# Tuning a nanobody against a bacterial AAA domain-containing protein

The nanobody covers a largely hydrophobic surface on its target, a bacterial AAA domain-containing protein: a beta strand, with helices and loops alongside it. The target sequence may represent only one domain.

Target: MVILIMGASHTGKTTLAQKLLEKYKYPYFSIDHLKMGLIRSGLAQLTPTDDEKLTEFLWPILREMIKTVIENDQNLIVEGCYIP

Starting nanobody: QVQLQESGGGLVQAGGSLRLSCAASGNISDFLLLGWYRQAPGKEREFVASINSFGTIKYADSVKGRFTISRDNAKNTVYLQMNSLKPEDTAVYYCAVSGILILGDYEEYEYWGQGTQVTVSS

In silico complex, binder last:
Amino acid sequence: MVILIMGASHTGKTTLAQKLLEKYKYPYFSIDHLKMGLIRSGLAQLTPTDDEKLTEFLWPILREMIKTVIENDQNLIVEGCYIP
Amino acid sequence: QVQLQESGGGLVQAGGSLRLSCAASGNISDFLLLGWYRQAPGKEREFVASINSFGTIKYADSVKGRFTISRDNAKNTVYLQMNSLKPEDTAVYYCAVSGILILGDYEEYEYWGQGTQVTVSS
């Protein structure tokens, strides 16, 4: 089961998001970690604040990661921005 | 906190049309799931329609072909176009939004509107 959580500018999570995180205890993946990893490694030549271009670049990667998790019958919580 | 306010409800004759609007205090583009529910007096709240950020749209069987959910990110608004209205559609209609999307058959909503009354007379 994959749970997507939209992150908004480092704001706290809602009661529902916290209940889901505490209930399922799935592996947690931050989109910000992927973004910064690609930028700092030099694989993505974008600024950390160009949200529209970042979404276009990151989403295909995220989509295929999520698809693989589902195909393998695995569980994941994915949190962050850049979900179209 | 996100505030939602429905509008566009009212009294309409059977066979008529209404367009409900739901205005959000935040950006609706920040939500992964947008939906409409309704509750008639003495009944449980029931699903009407949903649209997710990937463009997947779902309808309750009782409204398919008559109702259309849509979103307008520029106006920060979710719509429910209701055509061919029946007395059985009489209810308080609620919009709902979530920044959480569970991939699969299950939908849960974080924020709910106050509701707007739709009354369909015969």

Numbering runs sequentially along each chain, not by an antibody scheme, and residues belong to the nanobody unless marked as the target's. The CDR3 loop pairs with the strand through backbone hydrogen bonds to target Val2, Leu4 and Met6, while CDR1 and CDR2 sit against the strand and nearby residues.

All structures and changes in binding here come from computation, not experiment. Each round mutates the parent, meaning the best design so far, and mutations carry forward only where stated.

1. Serine 53 to histidine is paired with tyrosine 111 to asparagine. Ser53, in CDR2, hydrogen-bonds to the backbone of target Pro84, and Tyr111, in CDR3, rests against target Thr14. The pair is predicted to diminish binding. His53 keeps the bond and adds packing, but Asn111 makes no lasting contact, so losing the ring is the likelier cost.

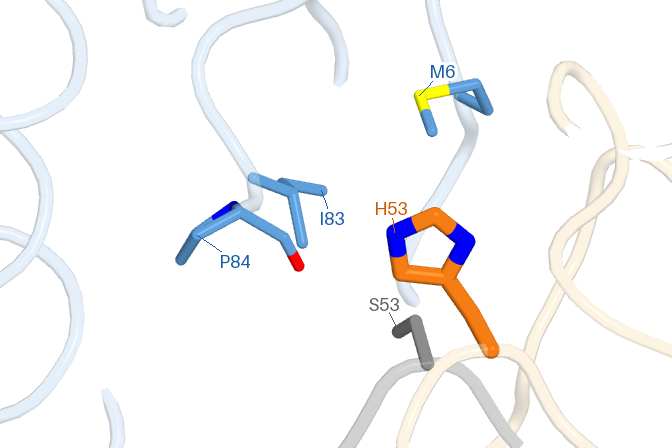
Serine 53 to histidine near target Ile83 and Pro84, with the old side chain gray, the new one orange and target residues blue. Here and below, any dashes link polar atoms that lie close in one sampled model; the description keeps to bonds found in a majority of the models.

2. This round changes leucine 32 to glutamate and tyrosine 111 to phenylalanine. Leu32, in CDR1, nestles among target Leu4, Met6 and Ile83, while Tyr111 meets target Thr14. A large predicted loss follows, and the nanobody cannot be placed reliably. A charge in that greasy patch probably matters more than a missing hydroxyl.

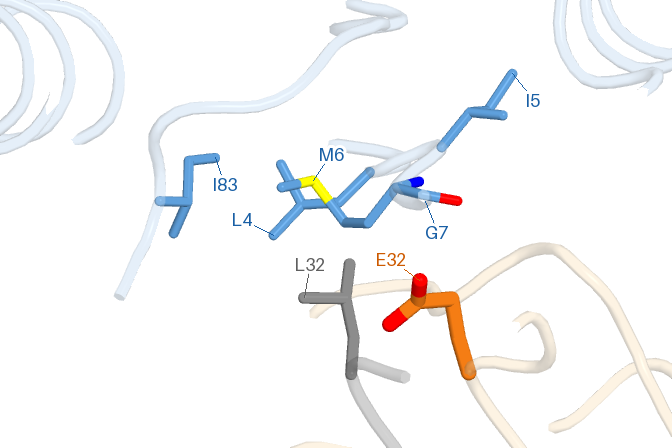
Leucine 32 to glutamate beside target Leu4, Met6 and Ile83.

3. Aspartate 30 to serine accompanies glycine 99 to aspartate. Asp30, in CDR1, grazes target Met6, with which Gly99, in CDR3, shares a backbone hydrogen bond. The mutations are predicted to diminish binding sharply. No dependable structure emerges, though a carboxylate may be poorly suited beside the hydrophobic strand.

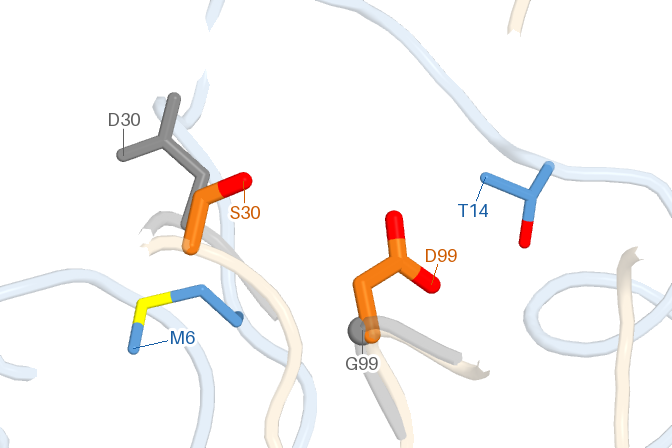
Glycine 99 to aspartate and aspartate 30 to serine, with target Met6 and Thr14.

4. Next come leucine 32 to phenylalanine and glutamate 110 to aspartate. Leu32 occupies its hydrophobic patch; Glu110, in CDR3, hydrogen-bonds to target Thr14 and lies against it and target Leu16. The predicted loss is large, leaving the new contacts uncertain. Phenylalanine may be too bulky, but this round cannot separate the mutations.

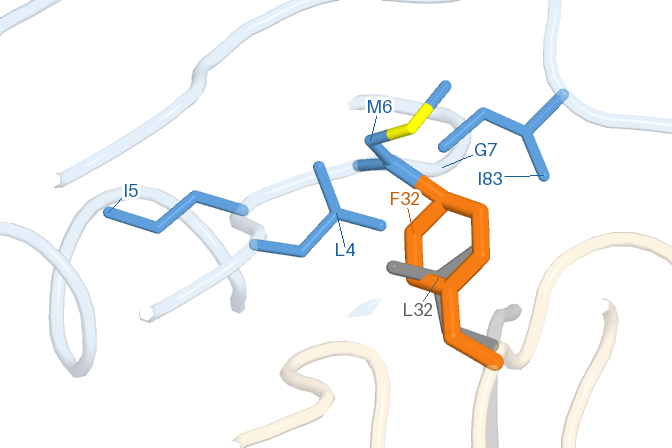
Leucine 32 to phenylalanine beside target Leu4, Met6 and Ile83.

5. Leucine 32 to aspartate joins serine 53 to glycine. Leu32 touches target Leu4, Met6 and Ile83, and Ser53 bonds to target Pro84. Together they are predicted to diminish binding greatly, with no trustworthy placement. Burying a charge and removing a bonding hydroxyl could both contribute.

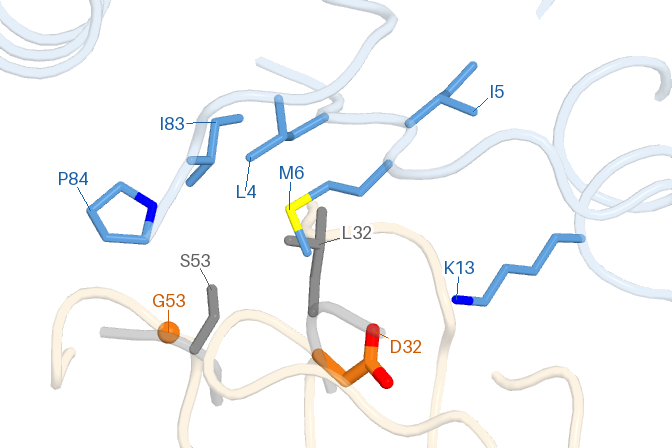
Leucine 32 to aspartate and serine 53 to glycine, with target Leu4, Met6, Ile83 and Pro84.

6. The mutations are glycine 99 to phenylalanine and isoleucine 100 to valine. Gly99 offers target Met6 only a backbone bond; Ile100 contacts target Ile5 and the target's helical Leu16, Ala17 and Leu20. The pair is predicted to boost binding and becomes the parent. Phe99 keeps the bond and lays its ring against target Met6 and Thr14. Val100 gives up target Leu20, Tyr111 leaves target Thr14, and Leu32 picks up target Ile5. The surface buried by the ring plausibly outweighs the lost contacts.

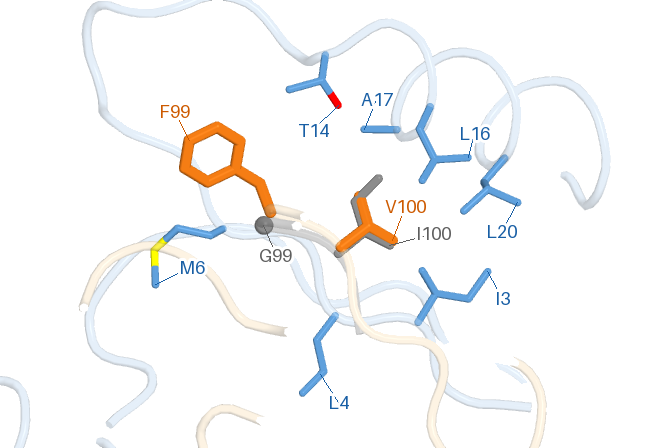
Isoleucine 100 to valine and glycine 99 to phenylalanine, with target Met6, Thr14, Leu16 and Ala17.

7. Aspartate 30 to histidine comes with leucine 32 to phenylalanine. Asp30 brushes target Met6, while Leu32 now contacts target Leu4, Ile5, Met6 and Ile83. The result is a large predicted loss without a reliable structure. Phe32 has now fared badly with two different partners, suggesting limited room there.

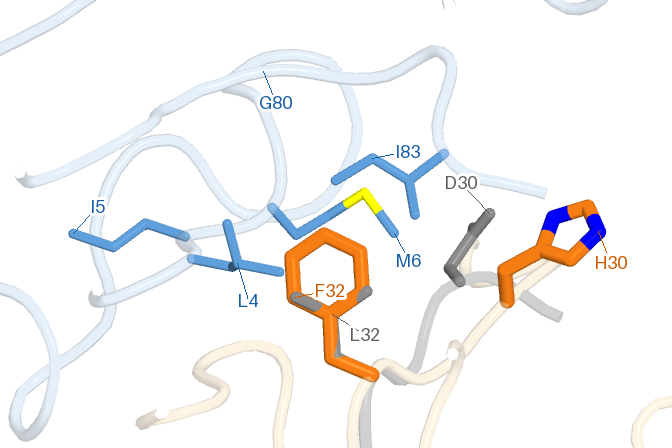
Leucine 32 to phenylalanine and aspartate 30 to histidine, with target Leu4, Met6 and Ile83.

8. Leucine 32 to glutamate is combined with phenylalanine 99 to leucine. Both old side chains lean on target Met6, and Phe99 also covers target Thr14. These mutations are predicted to diminish binding severely, and the complex is unresolved. As in round 2, buried charge is the suspect, so Leu99 cannot be judged.

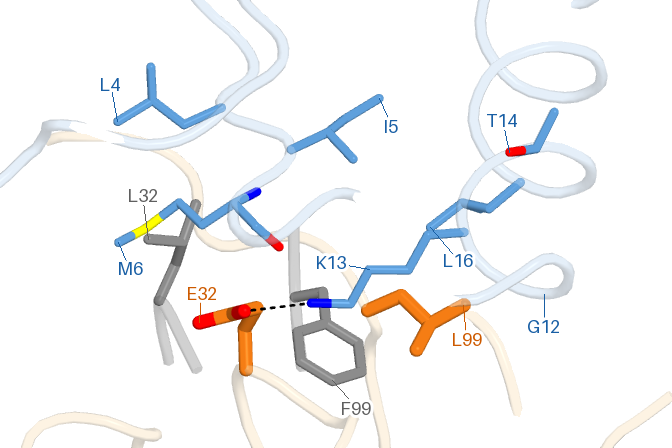
Phenylalanine 99 to leucine and leucine 32 to glutamate, with target Leu4, Met6 and Thr14.

9. This round takes tyrosine 106 to arginine and glutamate 110 to aspartate, both in CDR3. Tyr106 has no consistent partner; Glu110 engages target Thr14 and Leu16. A predicted gain makes this the parent. Arg106 hydrogen-bonds to the target's helical Tyr24, perhaps offsetting the like charge of nearby target Lys23. Asp110 preserves the glutamate's contacts, while Val100 loses target Ile5. That Asp110 is tolerated here points further to Phe32 in round 4.

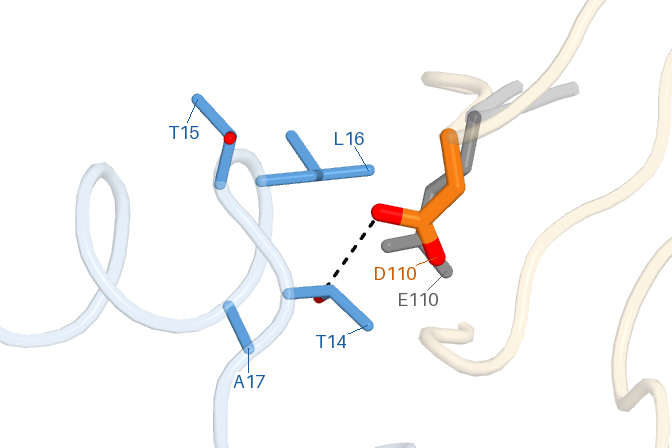
Glutamate 110 to aspartate beside target Thr14 and Leu16.

10. Valine 100 to methionine is tried with glutamate 108 to methionine. Both CDR3 residues touch target Leu16, and Val100 also meets target Ala17. The predicted loss is steep, with no credible arrangement of the chains. A longer side chain at 100 may crowd the helix, though either mutation could be responsible.

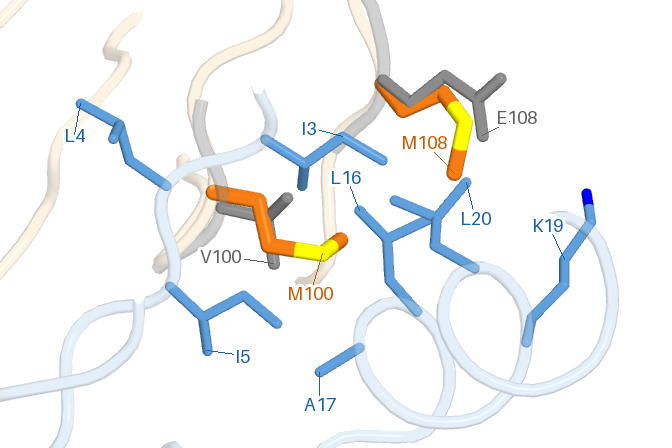
Valine 100 to methionine and glutamate 108 to methionine, overlaid on the parent's pose near target Leu16, Ala17 and Leu20.

11. Serine 98 to glycine accompanies leucine 103 to glutamine, both in CDR3. Ser98 skims target Leu16; Leu103 shares a backbone bond with target Val2 and packs against it and target Leu4. The pair is predicted to diminish binding greatly, and its contacts cannot be assigned. Glutamine may be too polar here, and glycine may loosen the loop.

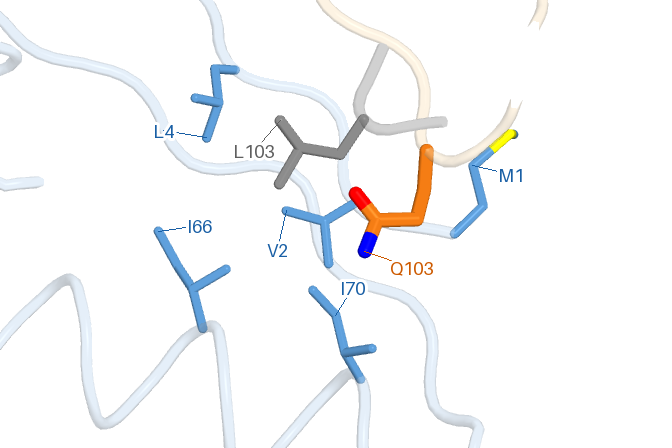
Leucine 103 to glutamine, overlaid on the parent's pose near target Val2 and Leu4.

12. Phenylalanine 54 to valine goes with glutamate 108 to valine. Phe54, in CDR2, sits among target Leu4, Trp59, Ile83 and Pro84, and Glu108 touches target Leu16. A large predicted loss results, with placement uncertain. Valine probably cannot fill the ring's space, although Val108 may contribute.

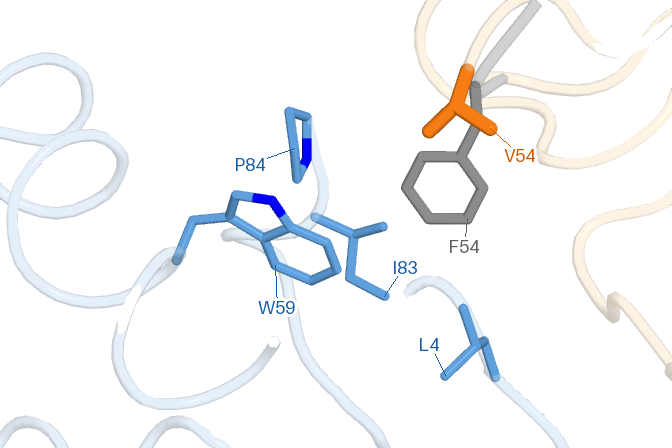
Phenylalanine 54 to valine, overlaid on the parent's pose near target Leu4, Trp59 and Ile83.

13. Here the mutations are phenylalanine 99 to proline and glutamate 108 to leucine. In this parent, Phe99 covers target Met6, Thr11 and Thr14, and Glu108 meets target Leu16. They are predicted to diminish binding. Pro99 retains the backbone bond but packs only against target Thr14, a likely cost. Leu108 keeps target Leu16, and Val100 regains target Ile5.

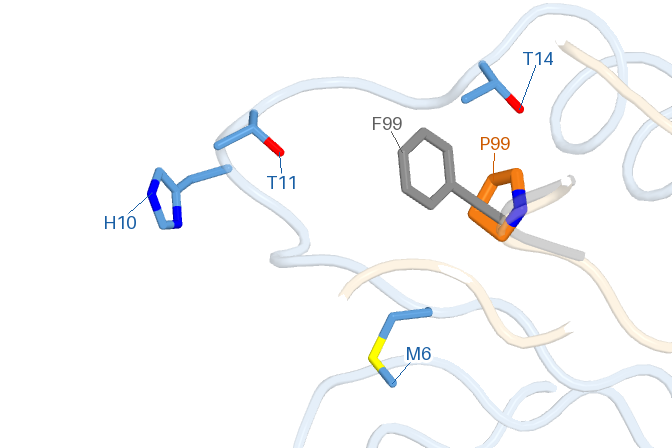
Phenylalanine 99 to proline beside target Met6, Thr11 and Thr14.

14. Phenylalanine 99 to tyrosine is paired with leucine 101 to tyrosine. Phe99 and Leu101 form backbone bonds with, and pack against, target Met6 and Leu4 respectively. Predicted binding is essentially unchanged, so the parent stays. Both tyrosines preserve those contacts, though Tyr99 lacks the one with target Thr11, suggesting that these sites can accommodate rings.

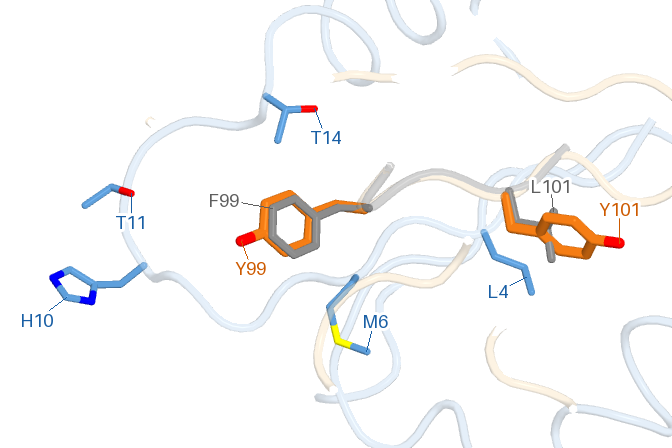
Phenylalanine 99 to tyrosine and leucine 101 to tyrosine, with target Leu4, Met6 and Thr14.

15. Serine 53 to asparagine joins glutamate 108 to leucine. Ser53 now only grazes target Pro84, and Glu108 lies on target Leu16. The combination is predicted to boost binding and becomes the parent. Asn53 hydrogen-bonds to the backbone of target Pro84, and Leu108 gives target Leu16 a nonpolar partner; either could help. Tyr111 returns to target Thr14, while Phe99 loses target Thr11 and Ile102 loses target Leu20. Proline now looks the likelier cause of round 13's loss.

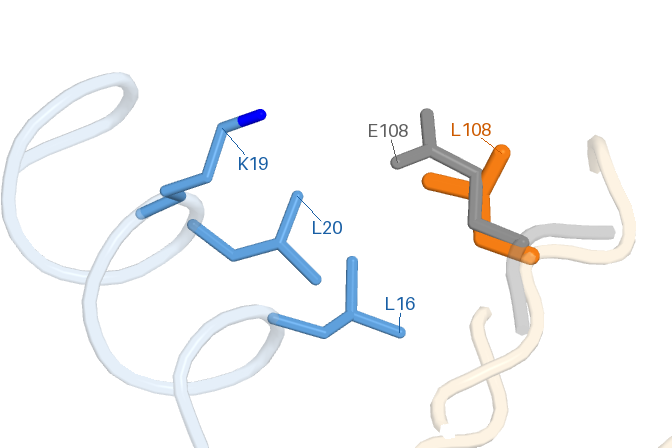
Glutamate 108 to leucine beside target Leu16, Lys19 and Leu20.

16. Phenylalanine 54 to valine comes with leucine 103 to phenylalanine. Phe54 contacts target Leu4, Trp59 and Ile83, and Leu103 contacts target Val2 and Leu4. The predicted loss is large, and no reliable complex emerges. Val54 is again suspect, though a ring at 103 might also crowd the strand.

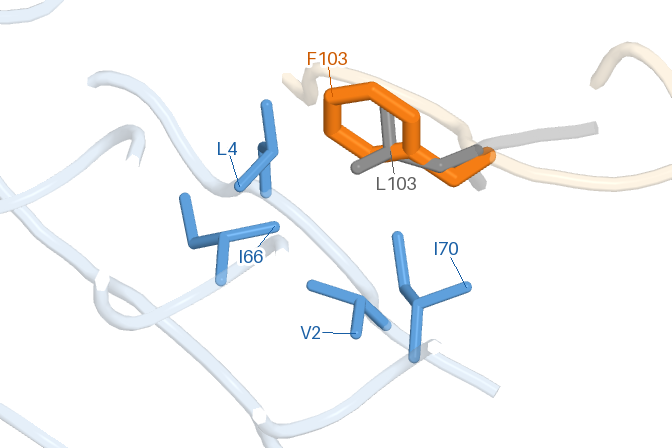
Leucine 103 to phenylalanine, overlaid on the parent's pose near target Val2, Leu4, Ile66 and Ile70.

The best design comes from round 15 and carries Asn53, Phe99, Val100, Arg106, Leu108 and Asp110. It shows a large predicted gain over the start, with a confidently modelled interface.

Final nanobody: QVQLQESGGGLVQAGGSLRLSCAASGNISDFLLLGWYRQAPGKEREFVASINNFGTIKYADSVKGRFTISRDNAKNTVYLQMNSLKPEDTAVYYCAVSFVLILGDRELYDYWGQGTQVTVSS

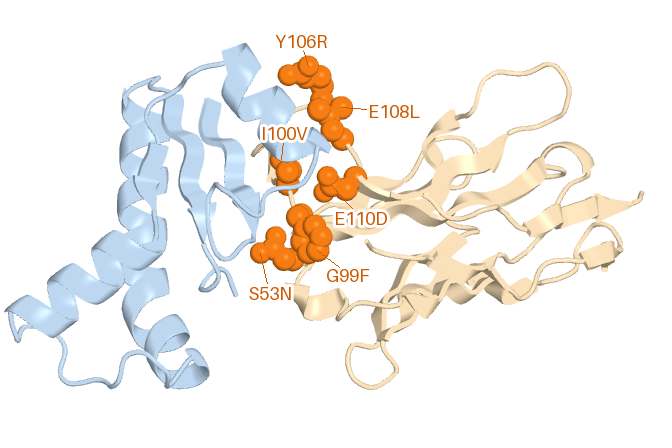
The final complex, with the target pale blue, the nanobody pale orange and the mutated side chains as orange spheres.

The predictions favor a binder that pairs its backbone at 99, 101 and 103 with the target's strand and surrounds that pairing with fitted hydrophobic side chains. That means leucine at 32 and 103, an aromatic ring at 54 and 99, a compact branched residue at 100, and leucine at 108; position 101 accepts leucine or tyrosine. At the edges, they favor hydrogen bonds from Asn53, Arg106 and Asp110 to target Pro84, Tyr24 and Thr14 respectively.

They disfavor negative charge or extra bulk at 32, a smaller residue at 54, aspartate or proline at 99, methionine at 100, and glutamine or phenylalanine at 103. Because every round changes two residues, each preference at a single position remains an inference.